# Designing a minibinder against a Pseudomonas glyoxalase-related protein

The target is a glyoxalase-related protein domain-containing protein from the Pseudomonas aeruginosa group.

Target sequence: MQTIESLKSQAKRLRTHFSAQNIELSHSQTLEAIAVIHGFKDWNTASALSPKKIKYPTTDESVEQLRERFNDMARTYATKPEGSPLSDEEKTEVKILLHQLGVAAKRQQTLS

Starting minibinder sequence: SLSEEEKEELRPKYIEIIRKLNRMREISKEFVKEMKEDGYDYEGVDVNELISQFIDDLKREFEDLYEELVNN

Structures and outcomes here are computed rather than measured, so read every effect on binding as a prediction.

## The binder's helices and their connecting loop

The first trial changes the starting design, our initial parent, by K20R, M24F, F31L and F54M. In the model, this variant seems to bind about as strongly as the parent. On binder helix 1, F24 keeps methionine's contacts with target A74 and Y77 and adds F70, M73, L86 and V94, while the smaller L31 loses target L98. Binder R20 hydrogen-bonds to the target backbone at Y77 and S84 instead of K80 and P81, and M54 on helix 2 keeps phenylalanine's partners. Gains and losses may cancel, and the parent stays.

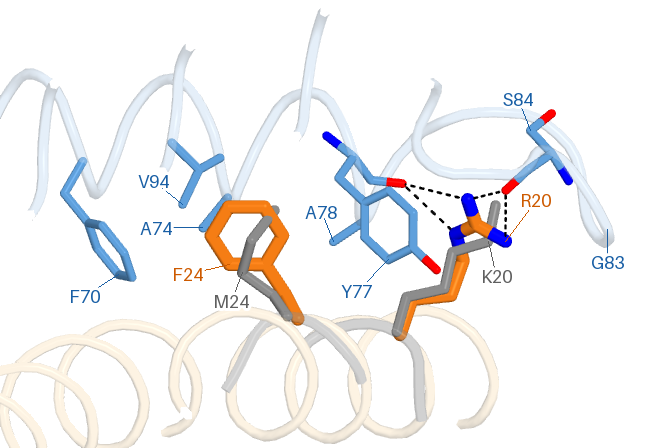
Binder changes K20R and M24F near target F70, A74, Y77 and S84, with old side chains gray, new ones orange and target residues blue. Each close-up shows one of several predicted models, with close polar atoms joined by dashes; the text counts only contacts that most of the models share.

Introducing L21R into helix 1 decreases predicted affinity, so it is dropped. Leucine rests on target A74 and A78. Arginine gains a hydrogen bond to target N71, but leaves A78 and brings its positive charge close to target R75. The binder shifts, and its I17 and K20 lose contacts too. This small nonpolar patch beside a positive charge probably suits leucine better.

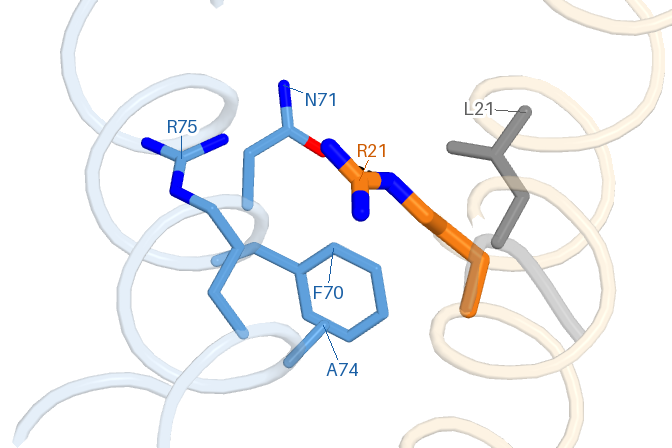
L21R near target N71, A74 and R75, with the old binder laid onto the new pose.

The model suggests that E34D, Y40T, L50N and F62Y together leave affinity far lower than before. In the binder's loop, Y40 lies against target K52, Y56 and H99 and hydrogen-bonds to the I54 backbone, whereas threonine holds no lasting contact. On helix 2, N50 loses target L101, and Y62 trades target R75 and T79 for N71. Binder D34 preserves the salt bridge to target K95, but the overall pose shifts. Lost packing is a likely cause, though no single change can be blamed, and none is kept.

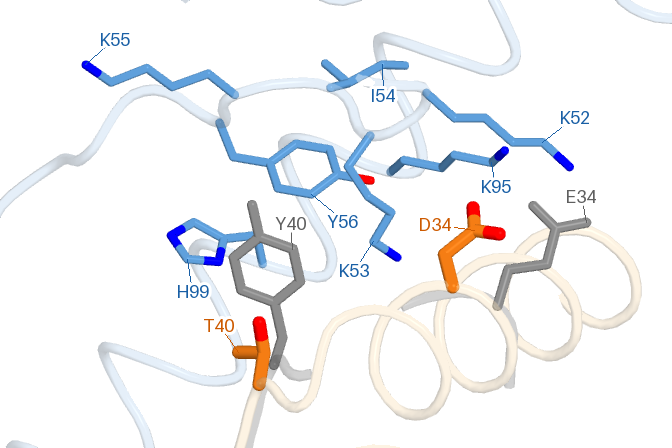
Y40T and E34D near target K52, I54, Y56, K95 and H99.

After R23Y, S28A, F31L and E43R, predicted affinity is about the same, and the parent stays. Binder Y23 keeps target Y77 and adds packing against P85 and a hydrogen bond to the L86 backbone. Meanwhile, the smaller binder residues A28 and L31 withdraw from target L98. Loop position 43 only grazes target K106 with either charge, which may be why the reversal is tolerated.

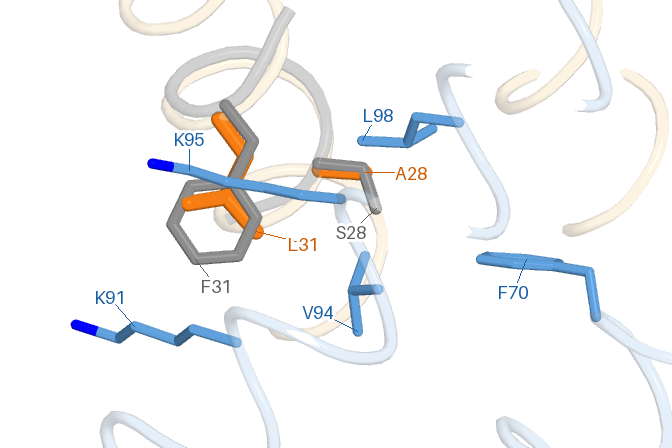
F31L and S28A near target K91, V94, K95 and L98.

The variant with K20R, E43G, L50M and F54M is predicted to bind about as strongly as the parent. Binder R20 adds a hydrogen bond to the target's A78 backbone, and the backbone of binder G43 gains one to target Q109. On helix 2, M50 reaches target A105 as well as L101, while M54 loses L101. Binder L21, R23 and I27 also give up some packing. Contacts are redistributed without evident benefit, and nothing is carried forward.

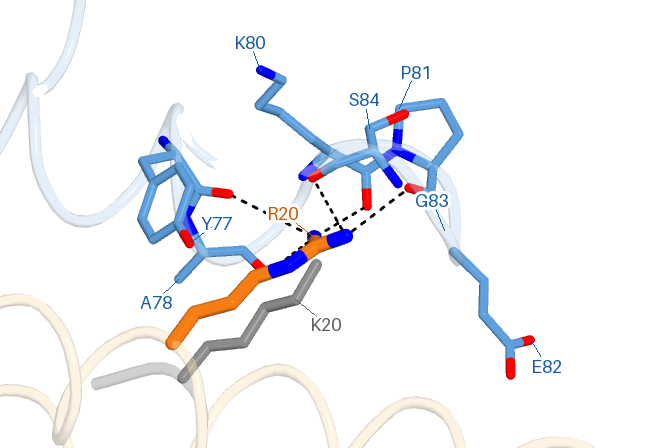
K20R near target Y77, A78, K80 and P81.

Introducing K20R alone leaves predicted affinity essentially unchanged, so the parent keeps lysine. Both side chains lie against target Y77 and A78. Lysine hydrogen-bonds to the target backbone at K80 and P81, and arginine at A78 and K80. This stretch of backbone appears to accept either long, positively charged donor.

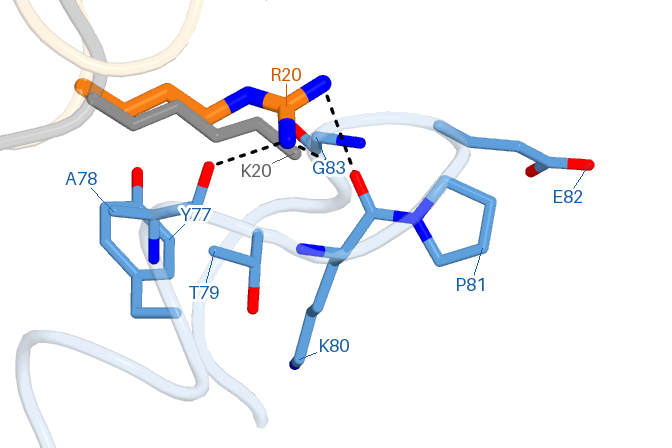
K20R beside the target segment from Y77 to G83.

## Helix 2 and the surface around target F70 and L101

The model suggests that I51R leaves affinity far lower than before, and it is discarded. Binder I51 sits against target F70 and L98, while arginine retains only L98. Farther away, binder E37 and D38 lose their salt bridges to target K8. A likely explanation is the cost of drawing a charged group out of water and placing it among hydrophobic side chains with no opposite charge to meet it.

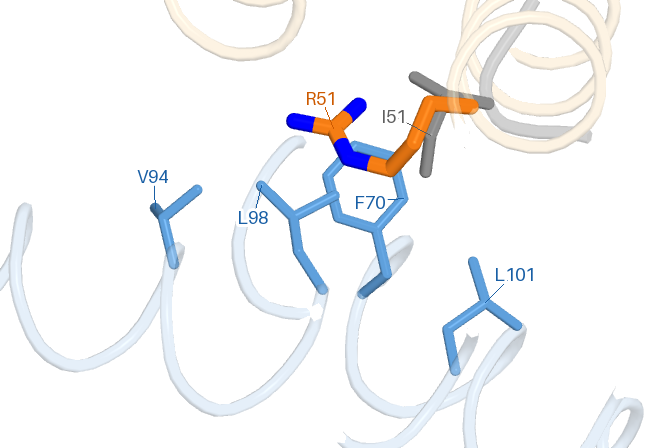
I51R near target F70, V94, L98 and L101.

After L50W, computed affinity is about the same, and leucine stays. Tryptophan gives up target L101 and lies against target V63 and A105 instead. Binder position 50 seems to have room for a much larger hydrophobic group, but exchanging one nonpolar contact for others brings no clear advantage.

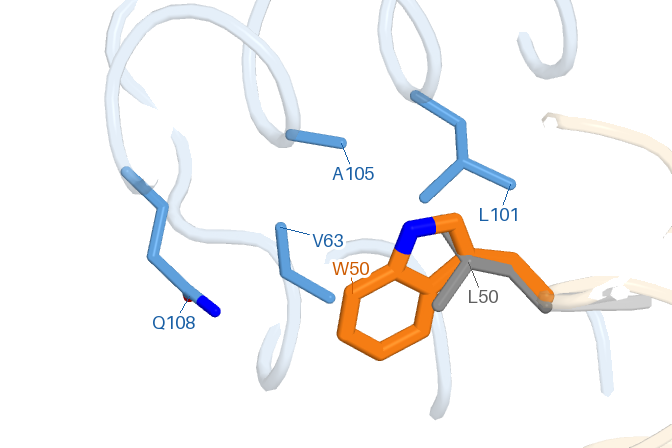
L50W near target V63, L101, A105 and Q108.

In the model, the variant with M35H, F54E, L58Q and F62T seems to bind far less strongly than the parent. It has no reliable bound arrangement, so only the old contacts can guide us. Binder M35 covers target Y56, L98 and H99. Along helix 2, F54 meets target R67, F70 and L101, L58 meets target N71 and R75, and F62 meets target R75 and T79. Making all these positions more polar probably removes too much hydrophobic packing, though their individual shares are unknown. The parent stays.

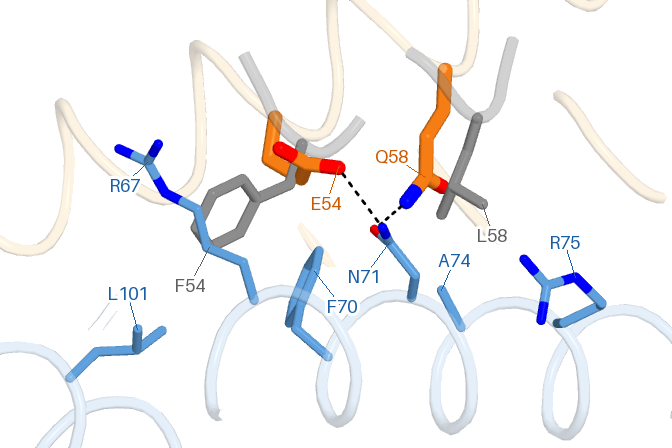
F54E and L58Q near target R67, F70, N71, R75 and L101.

## Along the target helix from R67 to T79

Introducing I17Q into binder helix 1 increases predicted affinity, and this variant becomes the parent. Isoleucine lies against target A78, whereas glutamine only brushes A78 and T79. Binder F62 now gains contact with A78. A polar residue may suit this edge of the interface, or may let F62 settle closer, but the contacts do not fully explain the gain.

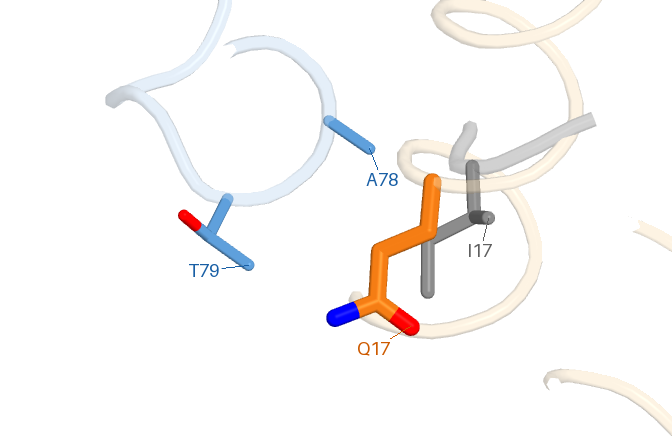
I17Q near target A78 and T79.

The model suggests that D57W leaves affinity far lower than before, so it is not kept. In this parent, D57 on helix 2 forms a salt bridge with target R67. With tryptophan, the binder cannot be placed on the target with any certainty. Losing the charge pair, adding a bulky ring, or both could be responsible.

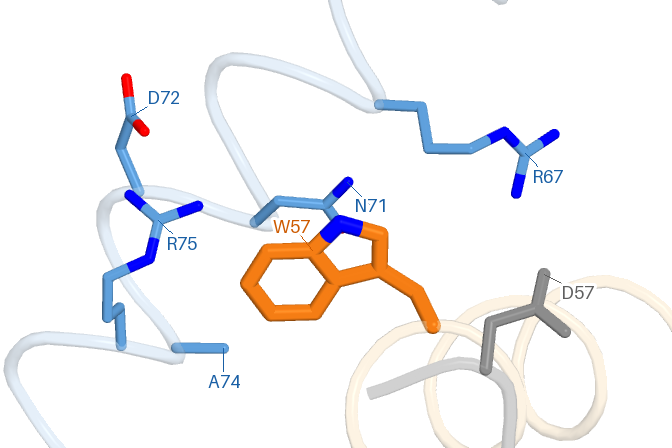
D57W near target R67, N71 and R75.

After K20R, M24F, D38E and V47L, predicted affinity is higher, and all four changes join Q17 in the new parent. Binder R20 hydrogen-bonds to the target backbone at Y77 and S84, where lysine in the preceding parent uses P81 and S84. Binder F24 adds target M73 to an already broad hydrophobic patch. At the end of helix 1, E38 trades aspartate's salt bridge with target K8 for one with K95, hydrogen-bonds to target Y56, and rests against target T3 and I54. On helix 2, L47 settles onto target L101 and G102, which valine hardly reaches.

Longer side chains may close small gaps here. Since K20R and M24F appear earlier without a gain, D38E and V47L are plausible contributors, but no trial isolates either.

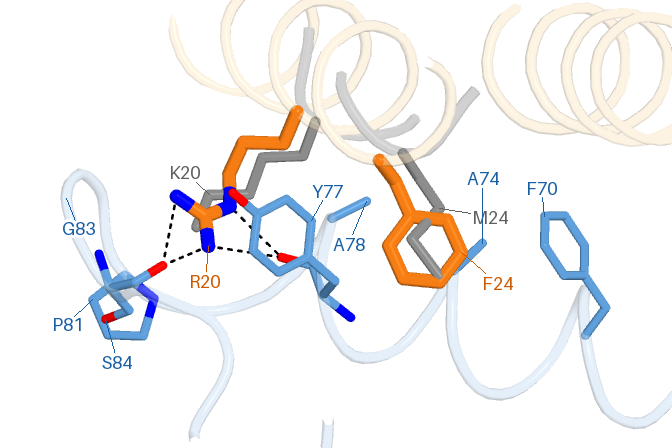
K20R and M24F near target F70, A74, Y77, A78 and S84.

## Helix 1 and the flanks of the interface

The variant with R20K, M35L, Y40F and F54Q is expected to bind about as strongly as the parent, which stays. Binder K20 again hydrogen-bonds to the target backbone, and L35 keeps methionine's partners while adding target K95. Binder F40 loses target K53 and I54, including the backbone hydrogen bond, but its ring remains on Y56 and H99. Binder Q54 leaves target L101 yet keeps F70 and hydrogen-bonds to R67. The ring at position 40 may therefore matter more than its hydroxyl, and position 54 can accept a neutral polar residue in this setting.

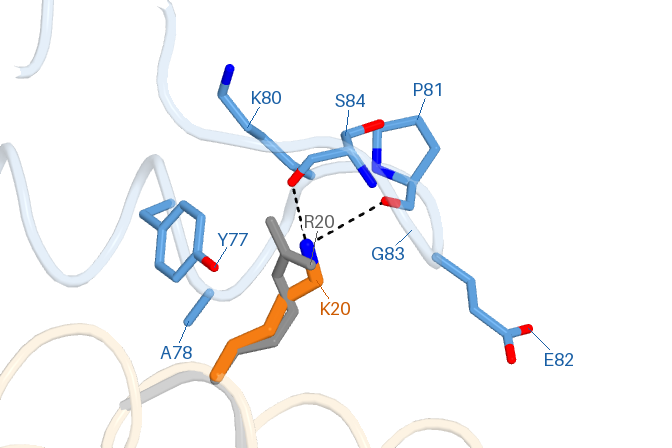
R20K near target Y77, A78, P81 and S84.

Introducing R23M, F31Y, L47V and L58I leaves modeled affinity about unchanged, and none is adopted. Binder Y31 keeps phenylalanine's contacts with target K91, V94, K95 and L98. Binder M23 loosens from target Y77, V47 from target L101 and G102, and I58 loses target R75. Binder S28 and V32 regain target L98, which may compensate. Leucine at position 47 is evidently dispensable in this combination.

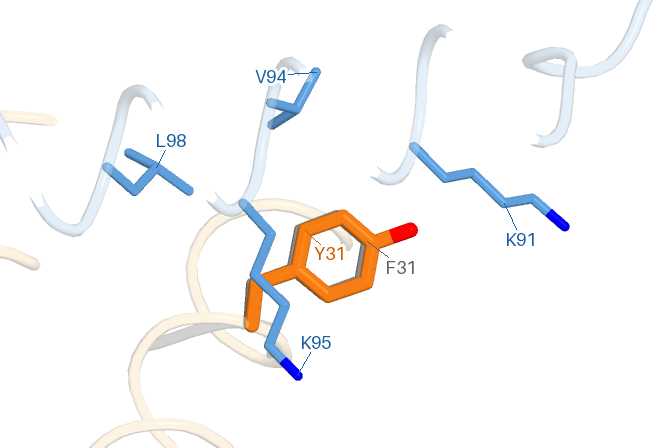
F31Y near target K91, V94, K95 and L98.

The model suggests that F31L, E34N, E37Q and F62L leave affinity about where it is, so the parent stays. Binder L31 loses target L98, N34 loses the salt bridge to target K95, and L62 keeps none of phenylalanine's contacts with target R75, A78 and T79. Binder position 37 remains marginal. The contacts do not readily explain why these losses cost so little, although binder E38 offers K95 another partner and Q17 picks up A78.

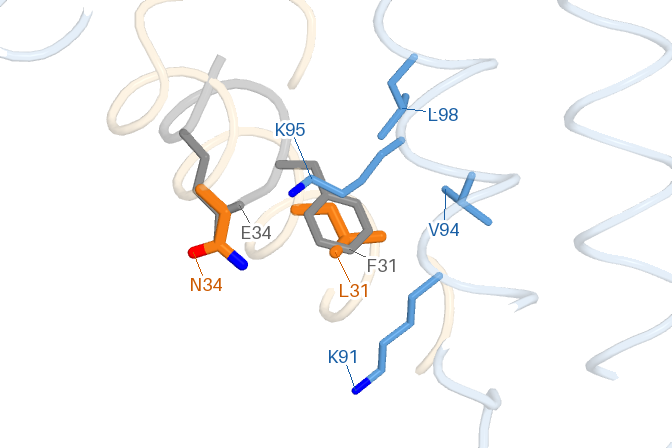
F31L and E34N near target K91, V94, K95 and L98.

After Q17I, predicted affinity is about the same, and glutamine is retained. Isoleucine recovers its contact with target A78 while binder F62 loses it, reversing the earlier exchange. Yet undoing I17Q brings no matching penalty, so the benefit of glutamine may depend on the rest of the binder.

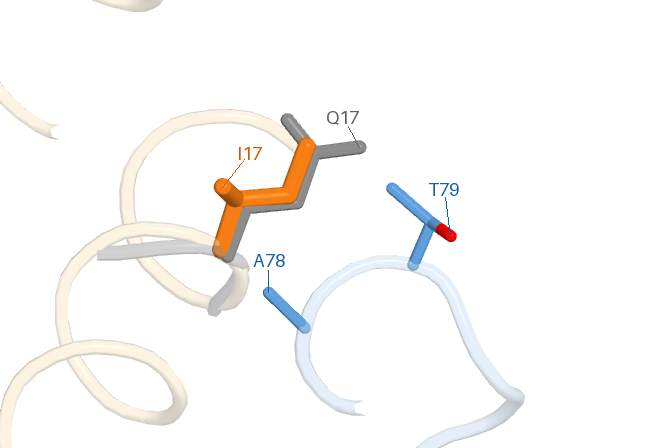
Q17I near target A78 and T79.

In the model, the E37D variant seems to bind about as strongly as the parent, and it is not adopted. Binder E37 only skims target T3 and S6, and the shorter aspartate makes no persistent contact. There is apparently little to lose at this position.

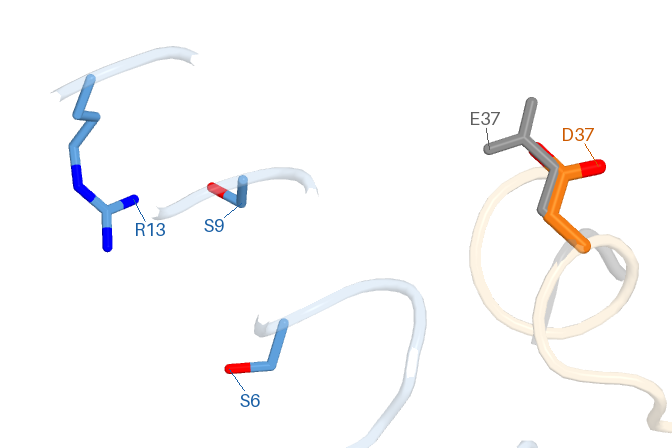
E37D near target S6, S9 and R13.

## The interface as a whole

The best design overall is the parent established in the twelfth trial. It carries I17Q, K20R, M24F, D38E and V47L, has a confidently modeled interface, and is predicted to bind more strongly than the start.

Final sequence: SLSEEEKEELRPKYIEQIRRLNRFREISKEFVKEMKEEGYDYEGVDLNELISQFIDDLKREFEDLYEELVNN

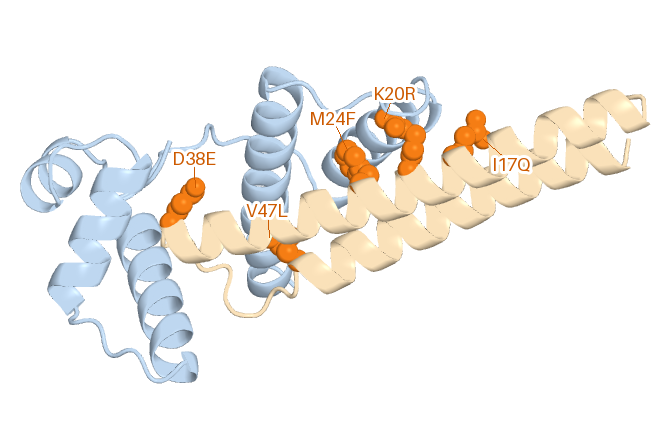
The whole final complex, with the target pale blue, the binder pale orange and side chains that differ from the start as orange spheres.

The predictions favor a broad hydrophobic face against target F70, A74, Y77, A78, L98 and L101. On the binder, this means leucine at 21, isoleucine at 51, phenylalanine or methionine at 24, and methionine or leucine at 35. An aromatic ring at loop position 40, against target Y56 and H99, also appears useful. Binder positions 31, 47 and 50 accept nonpolar side chains of different sizes.

Around that face, the predictions favor polar groups that can reach a partner. Lysine or arginine at binder position 20 meets the target backbone near Y77, and aspartate at 57 can pair with target R67. Glutamate at 38 reaches target Y56 and K95 as part of the best combination, while glutamine at 17 helps in one background and is neutral in another.

The predictions disfavor arginine at binder position 21 or 51 and tryptophan at 57. They also argue against stripping several packing residues at once, as in the sets that make 40 and 50, or 35, 54, 58 and 62, smaller or more polar. Positions 54 and 62 each tolerate substitution in other combinations, apparently as long as the surrounding hydrophobic face stays largely intact.